# Changing a nanobody against Moraxella YopX

The target is the YopX protein from Moraxella.

Target sequence: MNAISVYYDGWQMDCCGEPFKIGDMVQWDCVKSNNDFLVQADYHYEAHDDADLVIAGKVIEIYGINCQYEKRDNGVLYPISYHKTSIPQAKEFMSDEVAESGFLVVLNDVAIK

Starting nanobody, numbered sequentially along the chain: QVQLVETGGGLVQAGGSLRLSCVASGGASSIVKVGWFRQAPGKERDFVAGITRYDGSTYYQDSVKGRFTISRDNAKNTVYLQMNSLKPEDTAVYYCKALAVPDLSSYDLYSVWGRGTLVTVSS

Predicted structure:
Amino acid sequence: MNAISVYYDGWQMDCCGEPFKIGDMVQWDCVKSNNDFLVQADYHYEAHDDADLVIAGKVIEIYGINCQYEKRDNGVLYPISYHKTSIPQAKEFMSDEVAESGFLVVLNDVAIK
Amino acid sequence: QVQLVETGGGLVQAGGSLRLSCVASGGASSIVKVGWFRQAPGKERDFVAGITRYDGSTYYQDSVKGRFTISRDNAKNTVYLQMNSLKPEDTAVYYCKALAVPDLSSYDLYSVWGRGTLVTVSS
């Protein structure tokens, strides 16, 4: 089984993303995740010039991501943990109840270029 | 309770500029994201631009990239939308939306919308 995970930032969906649902075939420009990312994923979706690679695959699971925040010394709220909720579709303007931060997406039948 | 007020709308000729302001009050320190949206008559509300407070990331609808700039002034609790090279298709009511954290111990957020400010771009 060649399943991989992709984090899809909510702003990128809102700005420029094409909605997708479980069962869809997608082809995404991505970057490889690093250990500093709060939401653990193999890759991050990146629609712009920073992409390292192209990932094609079939969507088998979608999770909406909401974060818990902590106020730091500069008075700004930073995300420190997250909660995921299984959802059937990702699209723009999904509410802060289920996908405020973005989407964690599981792909199968993956080809990486 | 966070409240948002938009100002700066008006009538402008094509090619002109406007700056919209979104002023937050009533717990502005709880805000984590602010976005500008617009709704033209008979259309659904569209995303225009957004800014994330903790990392300063900005995002723009493709149709406004290079013409619009979102920014913030932390001291004034204000988010701006500078709109340049305006076109008739930019005519809409512009709304700001904030996502805020009601309780630091939970994953719940709430959103609040401003009342909107009308931008009319004449040809």

All structures and binding effects here are model predictions, and experiments might show otherwise.

## Design 1: Arg53 to Tyr, Ser105 to Arg

The binder's Arg53, in CDR2, rests against target Val76, while Ser105, in CDR3, only grazes target Gln68. The sequence containing Arg53 to Tyr and Ser105 to Arg is predicted to bind more tightly and becomes the parent sequence.

Both new side chains make only slight contact with those same neighbors, and binder Leu99 leaves target Asp96. The contacts do not explain the gain.

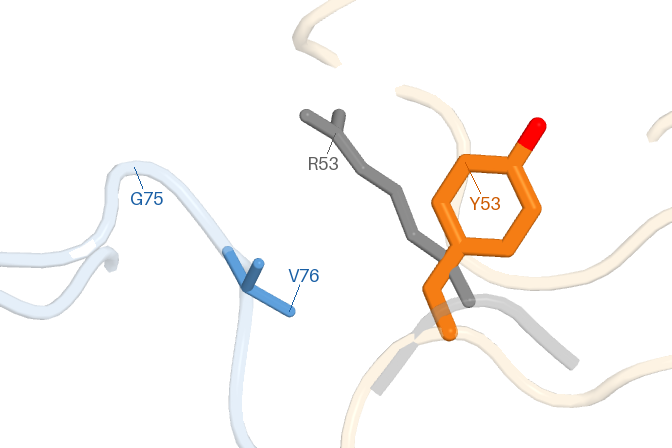
Arg53 to Tyr beside target Gly75 and Val76, with the old side chain gray, the new one orange and target residues blue. Dashes in these pictures mark polar contacts in a single prediction; the text counts only contacts that most of the models share.

## Design 2: Leu99 to Thr, Pro102 to Val, Leu109 to Met

In CDR3, Leu99 lies against target Ser95 and Leu109 against target Glu100, while Pro102 has no lasting partner. Together, the substitutions enhance predicted affinity, and all are carried forward.

Thr99 now meets Glu100, Met109 touches both Glu100 and target Tyr69, and Val102 remains free. Flexible methionine may fit well against the aromatic ring, although its contribution cannot be separated from the others.

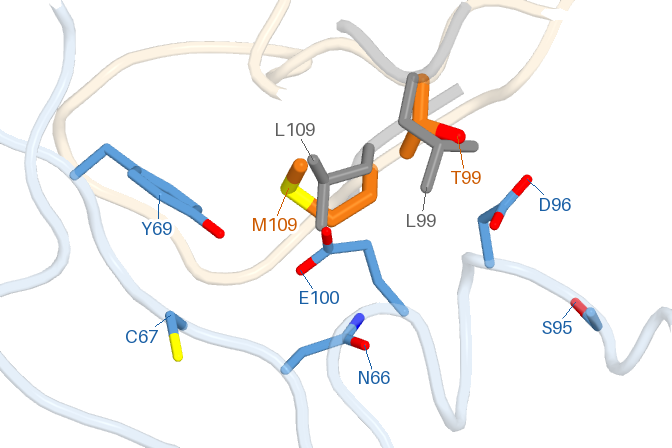
Leu109 to Met and Leu99 to Thr, with target Asn66, Cys67, Tyr69, Ser95, Asp96 and Glu100.

## Design 3: Gly35 to Leu, Arg105 to Thr

Gly35, in CDR1, brushes target Trp11, and Arg105 brushes target Gln68. With Gly35 to Leu and Arg105 to Thr, the modelled binder appears to bind more tightly, making this the parent sequence.

Leu35 just reaches target Asp14, and Thr105 stays at the edge of Gln68. Binder Lys65 gains a hydrogen bond to the backbone of target His48, but binder Thr52 loses one to Trp11. This exchange offers no clear reason for the improvement.

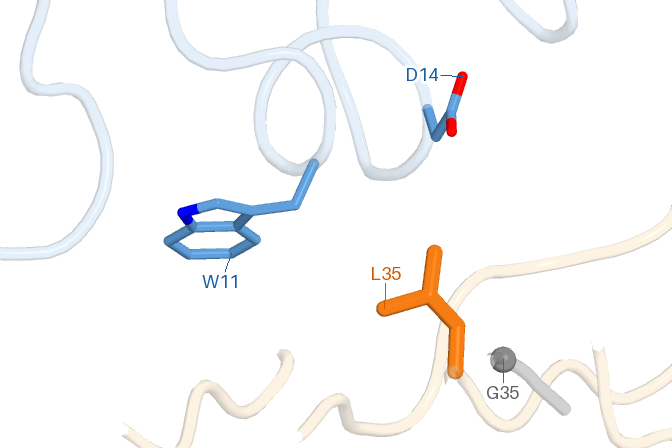
Gly35 to Leu, with target Trp11 and Asp14.

## Design 4: Ser30 to Gly, Tyr110 to Arg

Ser30, in CDR1, makes glancing contact with target Leu77, as Tyr110, in CDR3, does with target Asp96. Calculations indicate that Ser30 to Gly with Tyr110 to Arg is roughly neutral toward complex formation, so the parent sequence stays.

Both positions remain peripheral, and Arg110 forms no salt bridge with Asp96. Binder Leu104 slips off Leu77 without evident cost.

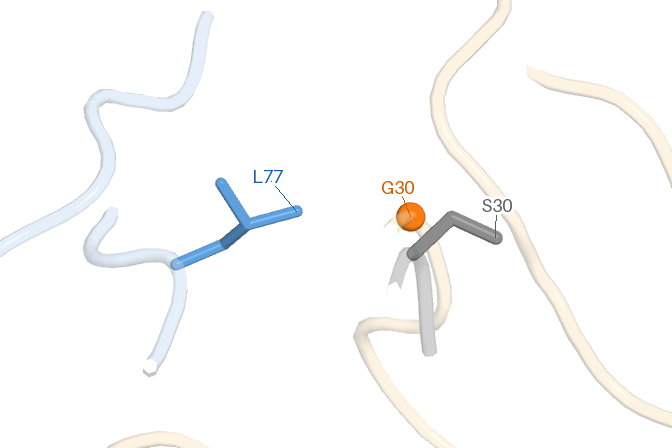
Ser30 to Gly, with target Leu77.

## Design 5: Tyr54 to Asp, Tyr59 to Trp

In CDR2, Tyr54 sits against target Tyr78 and Pro79, and Tyr59 against target Trp11. Should Tyr54 to Asp and Tyr59 to Trp be adopted, the target is expected to be held more weakly. Neither is kept.

Asp54 retains both neighbors and adds a backbone hydrogen bond with Tyr78, while Trp59 still meets Trp11. A small charged group probably suits the Tyr78 and Pro79 rings poorly, though the bulkier Trp59 could also be responsible.

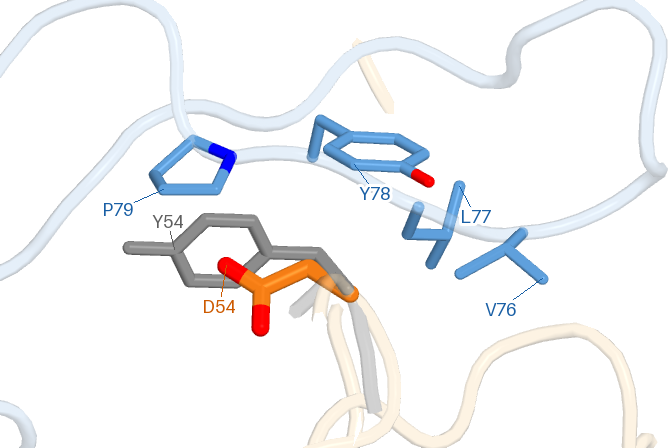
Tyr54 to Asp, with target Val76, Leu77, Tyr78 and Pro79.

## Design 6: Leu35 to Arg

The binder's Leu35 only skims target Asp14. Against the parent sequence, Leu35 to Arg is predicted to leave binding about the same, and it is not adopted.

Arg35 brushes target Trp11 and does not pair with the nearby aspartate. Such different side chains probably perform alike because neither engages the target much.

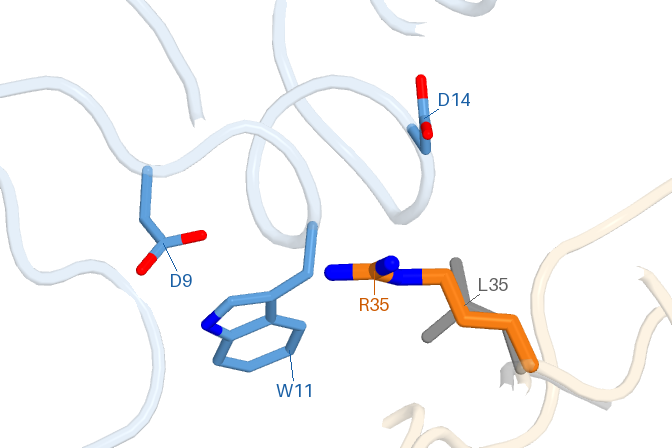
Leu35 to Arg, with target Asp9, Trp11 and Asp14.

## Design 7: Val101 to Leu, Tyr107 to Phe

In CDR3, Val101 nestles against target Tyr69 and Leu77. Tyr107 lies across target Asn66 through Gln68 and Ser81 through His83, with a hydrogen bond to Ser81 and a backbone one to Asn66. The sequence containing Val101 to Leu and Tyr107 to Phe is predicted to bind more loosely and is set aside.

Leu101 keeps the same partners, but Phe107 loses Ser81 altogether. The missing hydroxyl is a plausible cause, although the larger Leu101 may contribute.

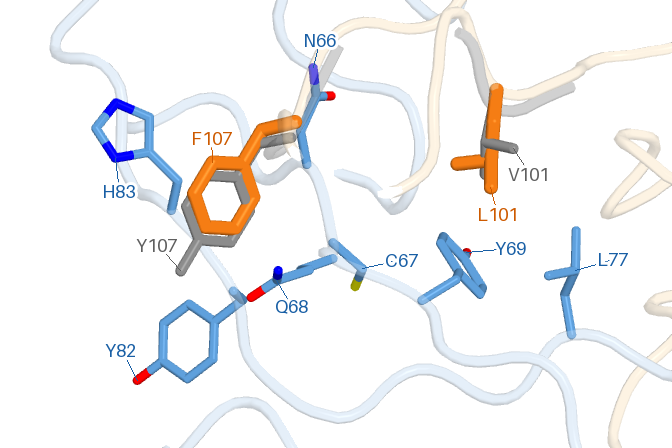
Tyr107 to Phe and Val101 to Leu, with target Asn66, Cys67, Gln68, Tyr69, Leu77, Tyr82 and His83.

## Design 8: Ser30 to Arg

The binder's Ser30 lies at the fringe of target Leu77. The Ser30 to Arg substitution is about neutral for predicted affinity, and serine stays.

Arg30 makes the same faint contact, suggesting that this position has room for a long side chain but little use for it.

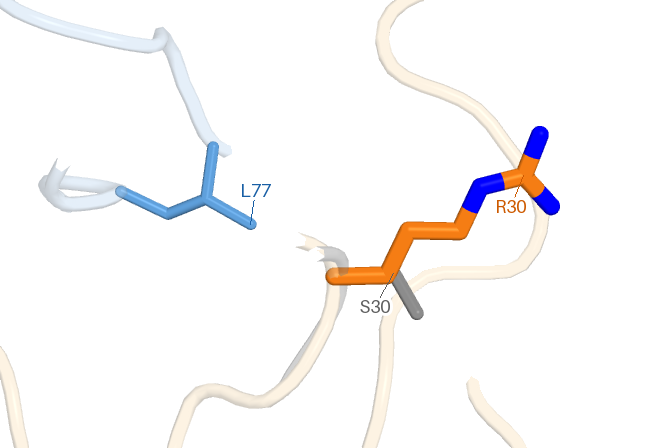
Ser30 to Arg, with target Leu77.

## Design 9: Tyr54 to Arg, Thr99 to Ile, Tyr107 to Ile

Tyr54 covers target Tyr78 and Pro79, Thr99 touches target Glu100, and Tyr107 spans the target strands carrying Asn66 and Ser81. With these three changes, the modelled binder appears to bind far less tightly, so the parent sequence stands.

Arg54 gains a salt bridge to target Asp9 but leaves Tyr78. Ile99 shifts to target Ser95, Ile107 loses target Ser81 and Tyr82, and binder Lys33 loses its salt bridge to Glu100. Removing both aromatic rings probably costs more than the new charge pair returns.

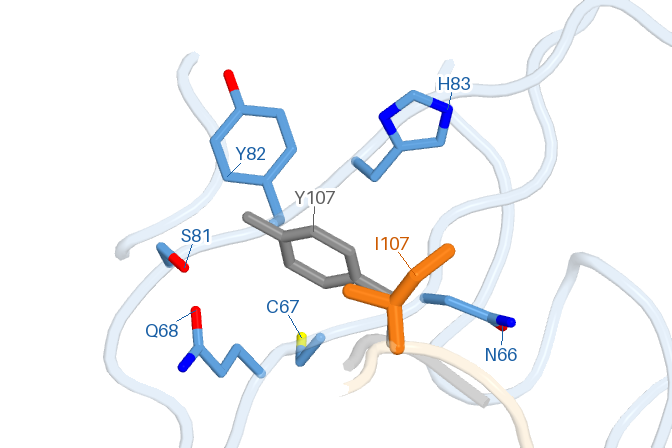
Tyr107 to Ile, with target Asn66, Cys67, Gln68, Ser81, Tyr82 and His83.

## Design 10: Ser30 to Phe, Tyr54 to Arg

Ser30 grazes target Leu77, and Tyr54 leans on target Tyr78 and Pro79. Calculations indicate that Ser30 to Phe with Tyr54 to Arg strongly disfavors complex formation, and both are dropped.

Phe30 remains marginal, while Arg54 holds only Pro79. As in design 9, the salt bridge from binder Lys33 to target Glu100 disappears. The shared Arg54 is the likelier cause, though it is never tested alone.

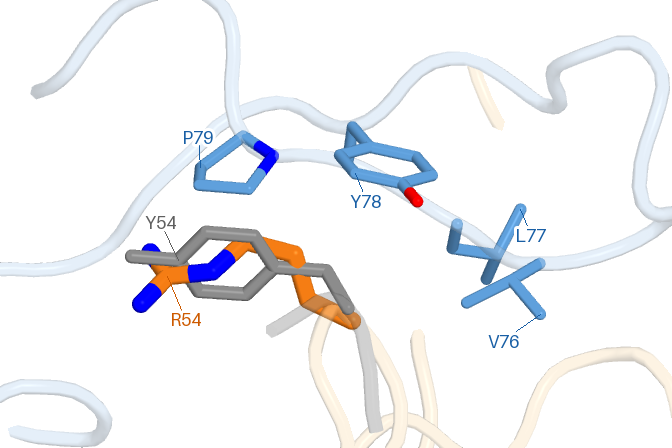
Tyr54 to Arg, with target Val76, Leu77, Tyr78 and Pro79.

## Design 11: Met109 to Asn

The binder's Met109 contacts target Tyr69 and Glu100. Should Met109 to Asn be adopted, the target is expected to be held about equally tightly, so methionine remains.

The shorter, polar Asn109 keeps Glu100 but loses Tyr69, while binder Lys65 gains a salt bridge to target Asp49. Either the Tyr69 contact is worth little or the distant gain offsets its loss.

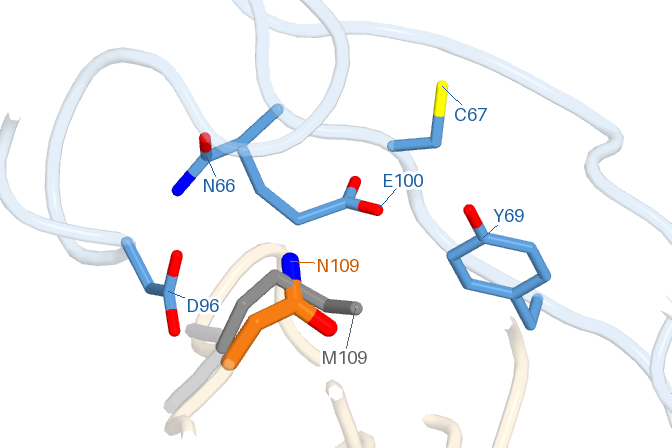
Met109 to Asn, with target Asn66, Cys67, Tyr69, Asp96 and Glu100.

## Design 12: Ser30 to Thr, Val101 to Arg

Ser30 brushes target Leu77, and Val101 fits against both Leu77 and target Tyr69. Against the parent sequence, Ser30 to Thr with Val101 to Arg is predicted to make a much poorer binder. Neither is retained.

Thr30 stays peripheral. Arg101 adds contact with target Gln68 and a hydrogen bond to the Tyr69 backbone, but binder Leu104 loses its backbone bond to Gln68. Since position 30 tolerates other changes, the long, charged Arg101 probably disturbs a largely nonpolar site.

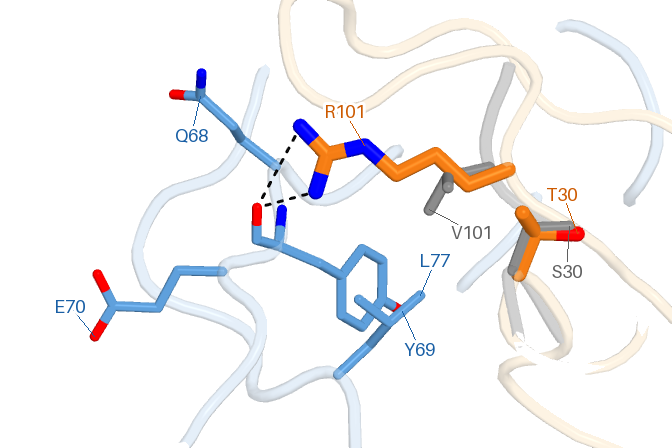
Val101 to Arg and Ser30 to Thr, with target Gln68, Tyr69, Glu70 and Leu77.

## Design 13: Tyr54 to Ser, Thr99 to Trp, Leu104 to Pro

Tyr54 rests on target Tyr78 and Pro79, and Thr99 on target Glu100. Leu104, in CDR3, touches target Leu77 and makes a backbone hydrogen bond with target Gln68. The sequence containing all three changes is predicted to bind far more loosely and is not kept.

Ser54 gains a backbone hydrogen bond with Tyr78 but loses Pro79. Trp99 trades Glu100 for target Ser95, and Pro104 keeps the Gln68 bond without reaching Leu77. Reduced nonpolar packing may matter, as may proline's constraint on the loop.

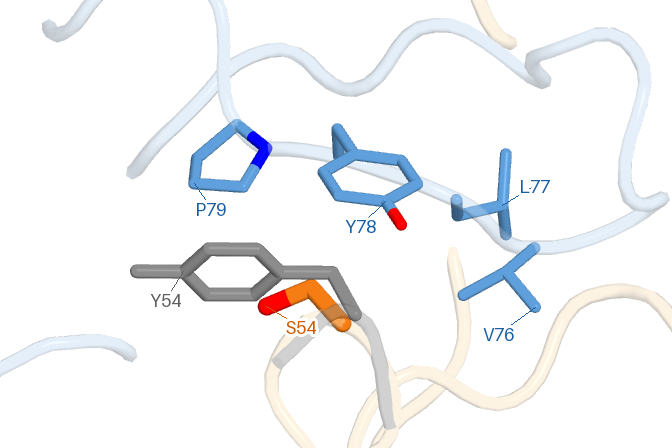
Tyr54 to Ser, with target Val76, Leu77, Tyr78 and Pro79.

## Design 14: Thr105 to Ser, Met109 to Tyr

Thr105 skims target Gln68, while Met109 lies against target Tyr69 and Glu100. Together, Thr105 to Ser and Met109 to Tyr reduce predicted affinity, leaving the parent sequence in place.

Ser105 remains marginal. Tyr109 adds contact with target Asn66 and a hydrogen bond to the backbone of target Cys67. However, binder Thr99 stops packing against Glu100, and binder Tyr107 against target Ser81, so the rigid ring may be displacing its neighbors.

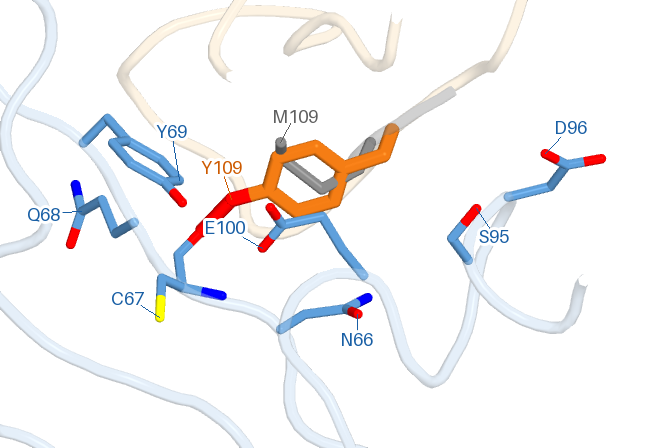
Met109 to Tyr, with target Asn66, Cys67, Gln68, Tyr69, Ser95, Asp96 and Glu100.

## Design 15: Val32 to Ser, Leu104 to Ser

Val32, in CDR1, contacts target Tyr69 and Leu77, and Leu104 also meets Leu77. With Val32 to Ser and Leu104 to Ser, the modelled binder appears to bind less tightly, and both are discarded.

Ser32 keeps Tyr69, but neither serine reaches Leu77. Uncovering this hydrophobic side chain probably costs binding. Leu104 loses that contact in neutral designs too, so Val32 may matter more.

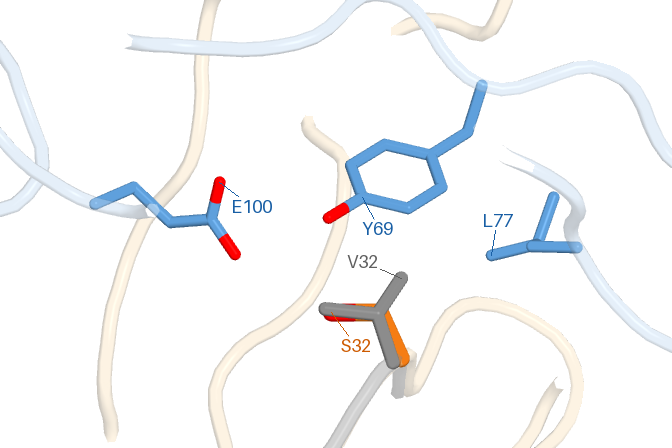
Val32 to Ser, with target Tyr69, Leu77 and Glu100.

## Design 16: Lys33 to Arg

Lys33, in CDR1, forms a salt bridge with target Glu100 and a hydrogen bond to its backbone. Calculations indicate that Lys33 to Arg favors complex formation, and it is carried forward.

Arg33 keeps the salt bridge without the backbone bond. Binder Thr99 gains a hydrogen bond to Glu100, Met109 reaches target Asn66, and Lys65 pairs with target Asp49. The gain belongs to this lone change, perhaps because arginine's broad charged group holds Glu100 where Thr99 can also engage it.

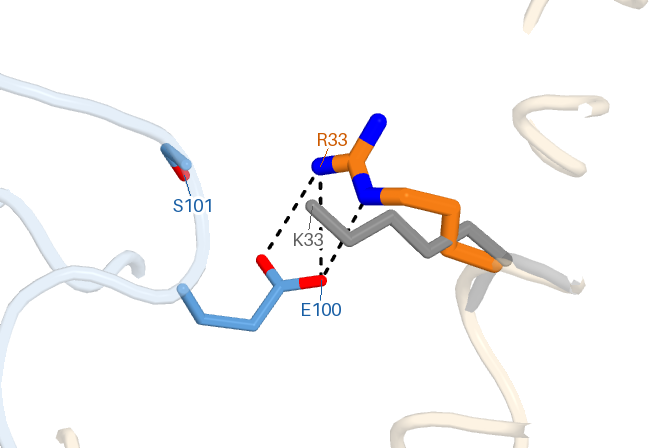
Lys33 to Arg, with target Glu100 and Ser101.

## What the predictions favor against YopX

Design 16 is the best overall and is predicted to bind far better than the start. It carries Arg33, Leu35, Tyr53, Thr99, Val102, Thr105 and Met109.

Final sequence: QVQLVETGGGLVQAGGSLRLSCVASGGASSIVRVLWFRQAPGKERDFVAGITYYDGSTYYQDSVKGRFTISRDNAKNTVYLQMNSLKPEDTAVYYCKATAVVDLTSYDMYSVWGRGTLVTVSS

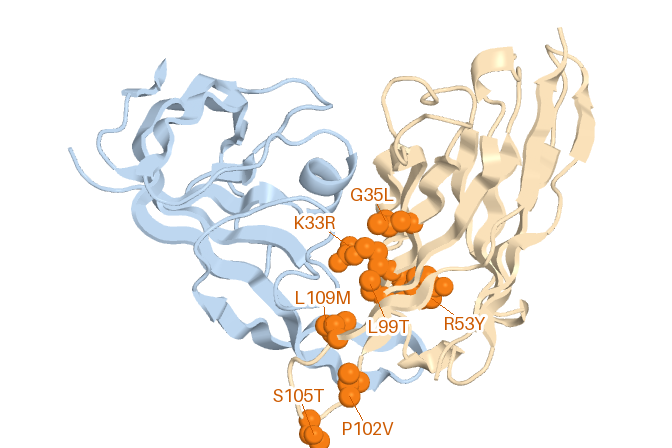
The whole final complex, with the target pale blue, the binder pale orange and side chains that differ from the start as orange spheres.

The predictions favor compact hydrophobic side chains at binder positions 32 and 101, against target Tyr69 and Leu77, with Leu104 alongside. They favor tyrosine at 54, over target Tyr78 and Pro79, and at 107, where the ring spans neighboring target strands and the hydroxyl can reach Ser81. These preferences are inferred from combined changes.

Around target Glu100, the models prefer arginine at binder position 33, supported by small, polar Thr99 and by methionine at 109, where asparagine also serves in the Lys33 background. Framework residues complete the interface, with Phe37 and Trp113 against target Phe93, and Phe47 joining CDR2's Tyr59 against target Trp11.

Binder positions 30 and 35 appear tolerant. The changes to avoid are those that put charged or small polar residues on the target's nonpolar patches, or that crowd CDR3, even when they bring a new hydrogen bond or salt bridge.